The target was a small secreted protein from Penicillium, or possibly one domain of it.

Target sequence: MQISQLLLATGLFASSIFAAPIANSDWTIRDMKRVCNSENTSCTWTFGIDSGSGITDCTYVVEADDASHADGGLSKCGEYSVSSGWSGQFDPTNGFTTFSVVNDETRQQIWPGYEDSQLVSGEVVKPDQSYPPTALP

Starting nanobody, numbered sequentially along the chain: QVQLVESGGGLVQAGDSLRLSCAASGRTVILVYMGWFRQAPGKERERVASILNNETNIDYADSVKGRFTISRDNAKRTLYLQMNTLKPEDTAVYYCAALDEYRDVYWGQGTQVTVSS

Predicted structure:
């Protein structure tokens, strides 16, 4: 095309100079909830993973003796790999569960965390938690 | 290894304010949880406040709620505790603690806060 259309093409390249991309939109863990059975041998975590490209619903089950204080195994939720670990080293009466949530395609990860006191059976944790993802090597 | 170094402690009068800082150095890992703990003579260490690496998920011990404010600056790898309206009961050694992405735990050496009546 003609000379005037070349200016439009250069405008597209100039816009990349204006902004460092917001390289990592925060991921939001939506509607986190944990329900453990009465014997505390199975805890079911339900939540949505919202990385900006839609919400992936996840059901994540930890089966163990004293399941609410146990490490969880690696499992898949859509494009994400999820695992969890509990620590009582800081306060054994109000411990802390950390998740690893990895997007296997983009190689990005977050580490959502929940204290025992935030986890009332059958109730959604509020507010939803958002984390900036980190690129994996 | 990660090292945590506290600063900002001292001797103050009841009603005064202090700001504690904790700088993380060494290996660059994600500190998924950071917190302030304190131990008074003859007592067990207790959690004062905690904050997740999103800088917004915060919890406080009831005894400090409304008086203390925890914050962190992930770019500087620094944890803070603003302590307002200090009471003699706040006298303790204050420790910085962290949990990394591999669930390894780190403690600082502590900084003394003494509040005189």

Nothing here was measured in an experiment, and all structures and effects on binding are computational predictions.

The first round changed the binder's asparagine 53 to serine. Asn53, in CDR2, only grazed the target's Trp111 and Tyr131. The substitution was predicted to be advantageous, and the variant became the working design. Ser53 kept just a light touch on Tyr131, so the contacts offered no clear explanation for the gain.

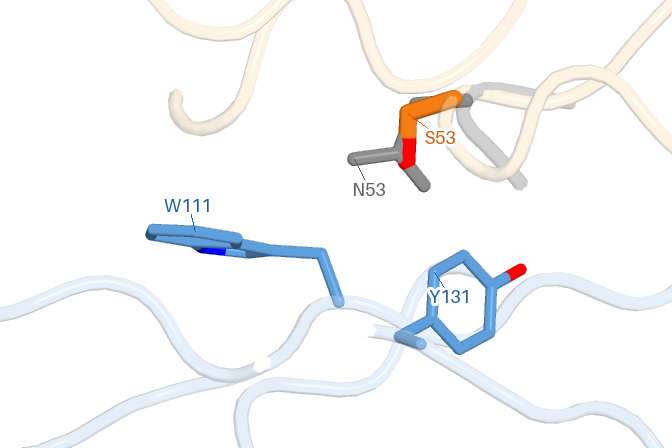
Asparagine 53 to serine near the target's Trp111 and Tyr131, with the old side chain in gray, the new one in orange and target residues in blue. Dashes in these pictures mark polar contacts in a single prediction; the text goes by what most predictions agree on, which may be fewer bonds.

Round two changed arginine 103 to histidine in CDR3. The arginine formed a salt bridge with the target's Asp71 and lay against its Gly85. This change was predicted to be damaging, and Arg103 stayed. Histidine still met Gly85 but lost the salt bridge, probably because it is shorter and mostly uncharged at neutral pH.

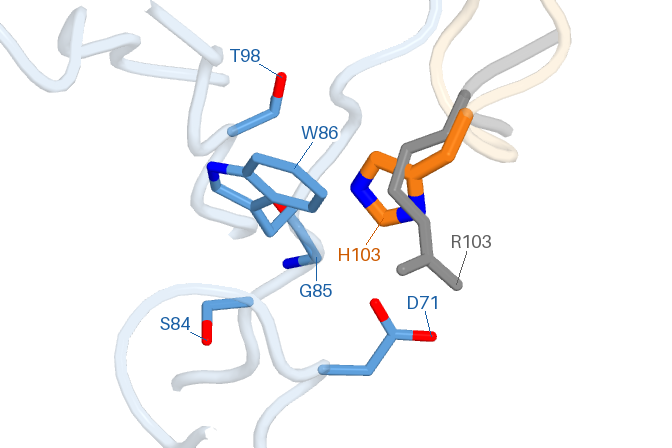
Arginine 103 to histidine, with the target's Asp71, Gly85 and Trp86.

Two CDR3 substitutions came together in round three: leucine 99 to glutamate and glutamate 101 to glutamine. Leu99 rested on the target's Phe90 and Phe96, and Glu101 on its Trp111. The pair was predicted to be advantageous and entered the working design. Glu99 kept both aromatic contacts while adding hydrogen bonds to the target's Ser87 and Gln89, and Gln101 remained on Trp111. Contacts also shifted elsewhere, including a new salt bridge from the binder's Arg47 to the target's Asp91. Glutamate may have suited this mixed surface by offering a nonpolar stem and a polar tip, but neither substitution could be credited alone.

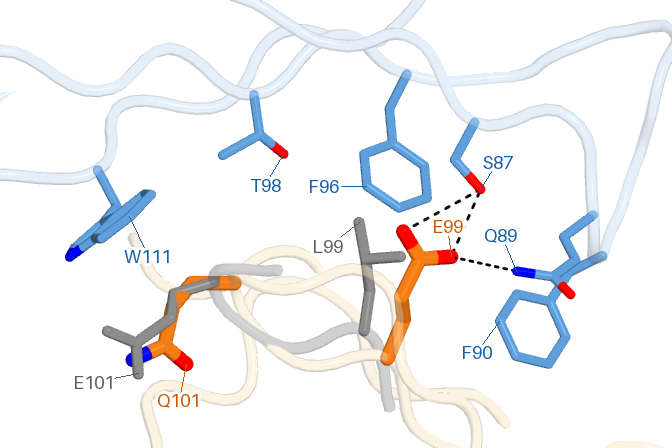
Leucine 99 to glutamate and glutamate 101 to glutamine, with the target's Ser87, Gln89, Phe90, Phe96 and Trp111.

Round four combined threonine 56 to valine with arginine 103 to methionine. Thr56, in CDR2, had no persistent contact, whereas Arg103 paired with the target's Asp71 and hydrogen-bonded to its Trp86 backbone. Predicted to be damaging, the combination was dropped. Val56 brushed the target's Gln129, while Met103 lay against its Ser87 and made a backbone hydrogen bond to its Gln89. As with histidine, losing the salt bridge was a plausible cause, although the valine could have contributed.

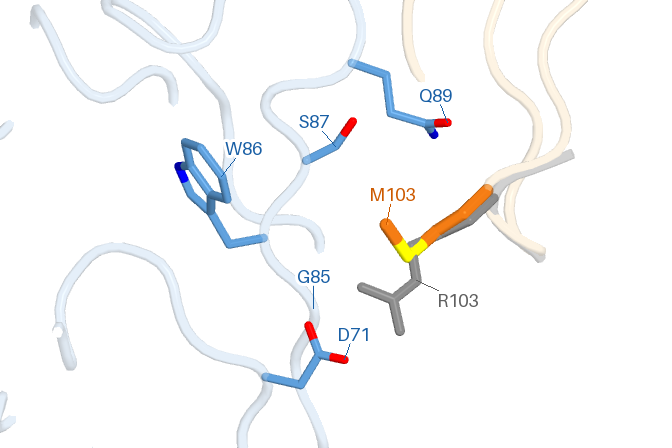
Arginine 103 to methionine, with the target's Asp71, Trp86, Ser87 and Gln89.

In round five, isoleucine 30 to tyrosine accompanied threonine 56 to tyrosine. Ile30, in CDR1, leaned on the target's Trp111, while Thr56 had no regular partner. The two were predicted to be tolerated, with no clear gain, and the working design was unchanged. Tyr30 preserved the Trp111 contact, and Tyr56 reached the target's Pro127 and Gln129. Both sites apparently had room for a ring, yet the added contact brought no net benefit.

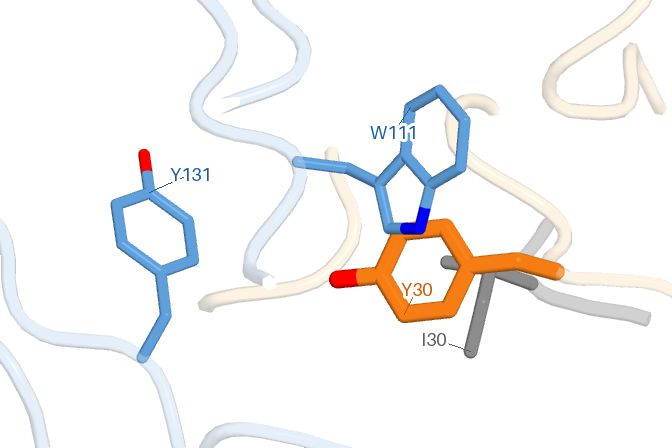
Isoleucine 30 to tyrosine, with the target's Trp111 and Tyr131.

Round six changed leucine 52 to lysine and aspartate 59 to proline, both in CDR2. Leu52 sat against the target's Phe96, Gly113, Tyr114 and Glu115. Asp59 hydrogen-bonded to the target's Asn94 but lay near the like charges of its Asp91 and Glu115. Together the substitutions were predicted to be severely damaging, and neither was kept. Lys52 gained a salt bridge with Glu115 but left Phe96 and Tyr114, and Pro59 only skimmed Glu115. The better charge match may have been outweighed by lost nonpolar contact, or by proline disturbing the backbone.

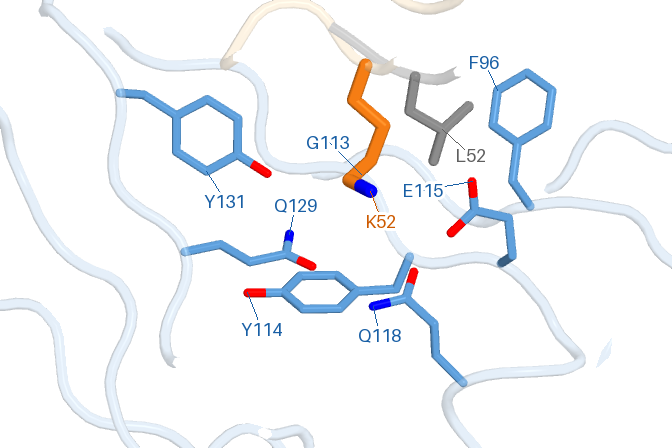
Leucine 52 to lysine, with the target's Phe96, Gly113, Tyr114 and Glu115.

The seventh round changed tyrosine 33 to valine in CDR1, where the tyrosine ring lay against the target's Phe90 and Phe96. The prediction was that this would be highly damaging, so Tyr33 remained. Valine still touched both rings, but the binder's Val105 and Trp107 lost hold of Phe90, and its Leu52 left the target's Tyr114. The large tyrosine probably supported the fit of the surrounding interface as well as making its own contacts.

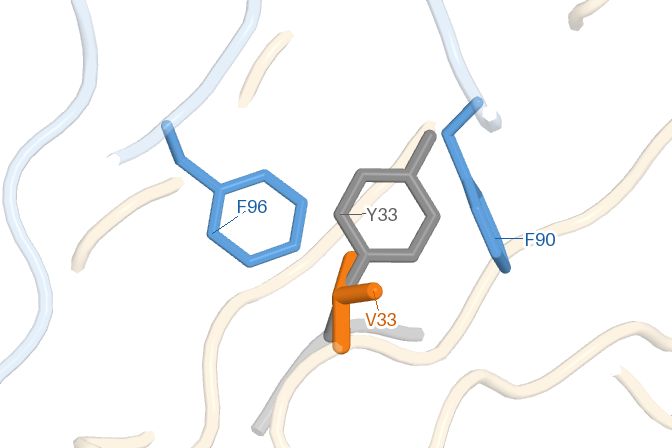
Tyrosine 33 to valine, with the target's Phe90 and Phe96.

Round eight changed the neighboring valine 32 to tyrosine. In the working design, Val32 contacted the target's Phe96 and Thr98. The substitution was predicted to be strongly damaging and was discarded. Tyr32 met the target's Thr98 and Trp111, while the binder's Glu99 lost Phe96 and its Gln101 lost Trp111. The ring was probably too bulky here and displaced nearby CDR3 side chains.

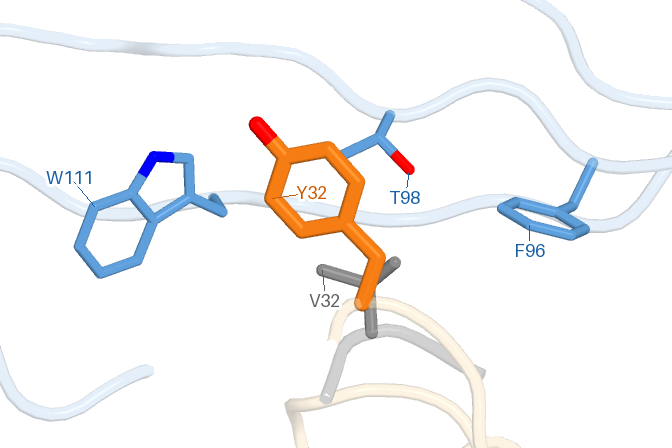
Valine 32 to tyrosine, with the target's Phe96, Thr98 and Trp111.

Round nine changed leucine 52 to isoleucine, at the site bordered by the target's Phe96, Gly113, Tyr114 and Glu115. This was predicted to be damaging, and the leucine was retained. Isoleucine touched the same residues, and the binder's Ser53 gained hydrogen bonds to the target backbone, but the binder's Arg47 and Asp59 lost their links to the target's Asp91 and Asn94. Branching closer to the backbone may have fitted less well, though the contacts did not settle the matter.

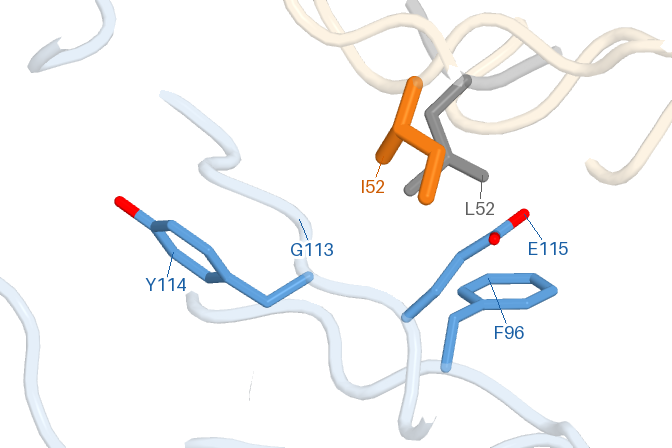
Leucine 52 to isoleucine, with the target's Phe96, Gly113, Tyr114 and Glu115.

In round ten came leucine 52 to phenylalanine, replacing the side chain that lay on the target's Phe96 and Gly113 to Glu115. The change was predicted to be advantageous and was carried into the working design. Phe52 kept those partners, and the binder's Ser50 and Asn54 gained hydrogen bonds to the target's Glu115 and Gln129, respectively. The binder's Glu99 lost its bond to the target's Gln89. The Arg47 and Asp59 links also disappeared, as they had with isoleucine, so their loss alone could not explain round nine. A flat ring probably covered this partly aromatic surface better than either branched side chain.

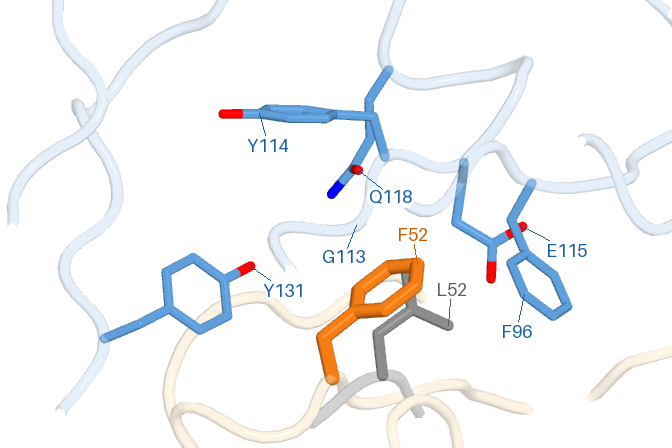
Leucine 52 to phenylalanine, with the target's Phe96, Gly113, Tyr114 and Glu115.

Round eleven changed glutamate 99 to histidine. Glu99 hydrogen-bonded to the target's Ser87 and rested against its Phe90 and Phe96. Histidine was predicted to be damaging, leaving the working design as it was. It touched the same residues without the hydrogen bond, suggesting that the bond to Ser87 was part of glutamate's value.

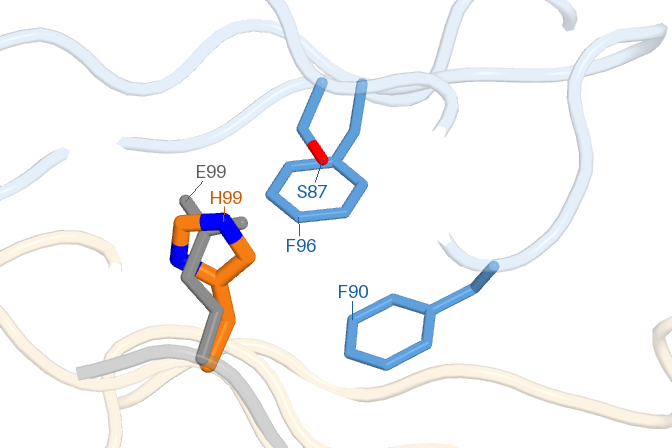
Glutamate 99 to histidine, with the target's Ser87, Phe90 and Phe96.

The twelfth round changed tyrosine 33 to glutamate, at the contact with the target's Phe90 and Phe96. This substitution was predicted to be very damaging and was set aside. Glu33 kept Phe96 but lost Phe90, and it placed a negative charge near the target's Glu115, which lost its hydrogen bond from the binder's Ser50. Repulsion probably added to the cost, but the similar result with uncharged valine pointed to the missing ring as the shared problem.

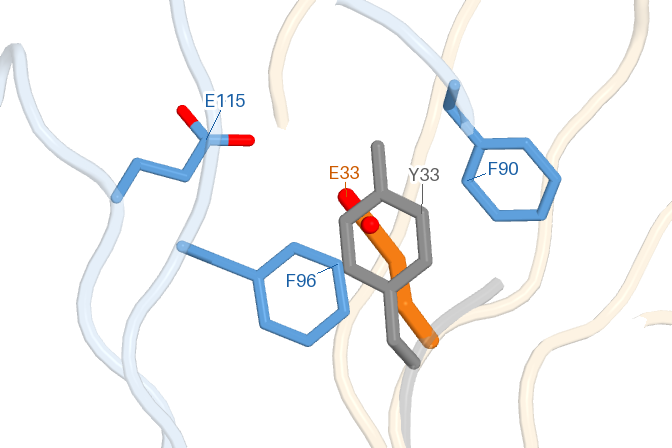
Tyrosine 33 to glutamate, with the target's Phe90, Phe96 and Glu115.

Round thirteen paired asparagine 54 to aspartate with asparagine 57 to serine in CDR2. Asn54 hydrogen-bonded to the target's Gln129 and Ser130 backbone and lay against its Tyr131. Asn57 bonded to the target's Gly113 backbone and Gln118 and touched Gln129. The pair was predicted to be damaging, so both asparagines stayed. Asp54 kept only Tyr131, and Ser57 engaged only Gln129, now with a hydrogen bond. Aspartate lacks the amide's hydrogen-bond donor and serine has less reach, so either could have weakened the network.

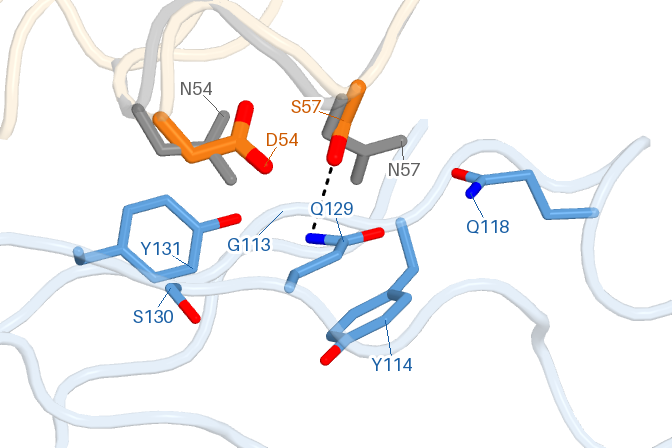
Asparagine 54 to aspartate and asparagine 57 to serine, with the target's Gly113, Gln118, Gln129, Ser130 and Tyr131.

Round fourteen changed valine 32 to serine. Val32 now touched the target's Thr98 and Trp111. Serine was predicted to be tolerated, making little difference, and valine remained in the working design. Ser32 kept Trp111 but lost Thr98. Taken with the tyrosine result, this suggested that small size mattered more here than hydrophobicity.

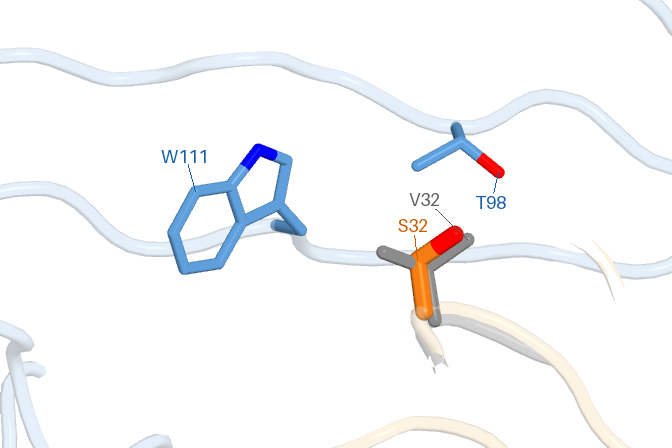
Valine 32 to serine, with the target's Thr98 and Trp111.

Round fifteen changed asparagine 54 to glutamine, lengthening the side chain that bonded to the target's Gln129 and Ser130 backbone and rested on its Tyr131. The longer residue was predicted to be damaging and was not adopted. Gln54 lay against the target's Tyr131 and Pro132 but lost the hydrogen bonds. The extra methylene probably carried the amide past its partners.

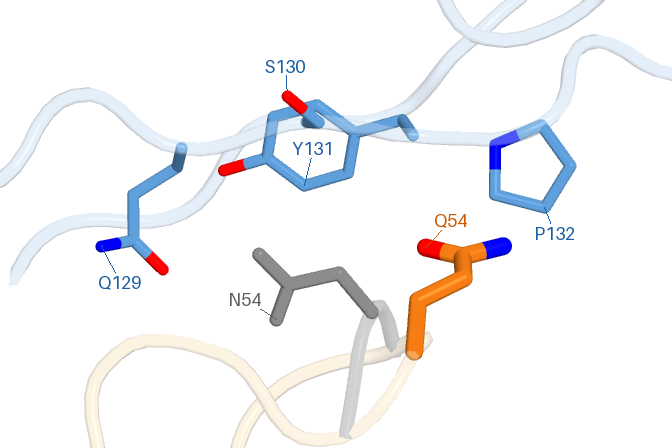
Asparagine 54 to glutamine, with the target's Gln129, Ser130, Tyr131 and Pro132.

The best design overall was the working design from round ten, carrying leucine 52 to phenylalanine, asparagine 53 to serine, leucine 99 to glutamate and glutamate 101 to glutamine. Together these were predicted to be highly advantageous relative to the start, and the interface was modelled with confidence.

Final sequence: QVQLVESGGGLVQAGDSLRLSCAASGRTVILVYMGWFRQAPGKERERVASIFSNETNIDYADSVKGRFTISRDNAKRTLYLQMNTLKPEDTAVYYCAAEDQYRDVYWGQGTQVTVSS

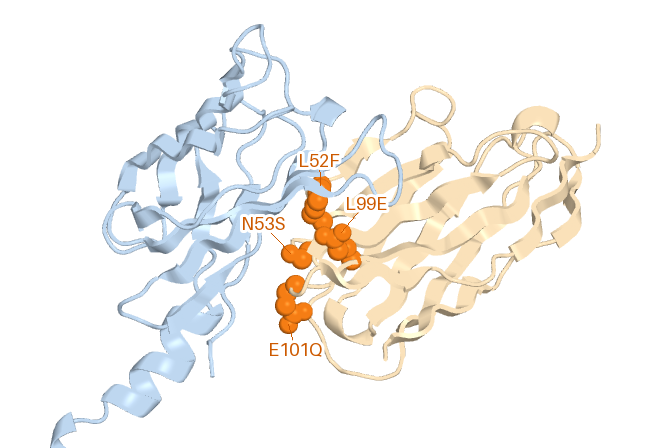
The whole final complex, with the target in pale blue, the binder in pale orange and side chains that differ from the start as orange spheres.

The predictions favored a binder that covered the target's Phe90 and Phe96 with aromatic side chains: Tyr33 on both, Phe52 on Phe96 and the Gly113 to Glu115 strand, and framework residues Phe37 and Trp107 on Phe90. The binder's Ile30, Gln101 and a small residue at 32 covered the target's Trp111. Around these contacts, the preference was for polar groups of the right reach. Glu99 bonded to the target's Ser87, Arg103 paired with its Asp71, Asn54 bonded to its Gln129 and Ser130, and Asn57 to its Gly113 and Gln118. The changes to avoid, by prediction, were losing the ring at binder position 33 or placing an acid there, adding bulk at 32, using isoleucine at 52 or lysine there together with proline at 59, and giving up the salt bridge at 103 or the hydrogen bonds at 54 and 99.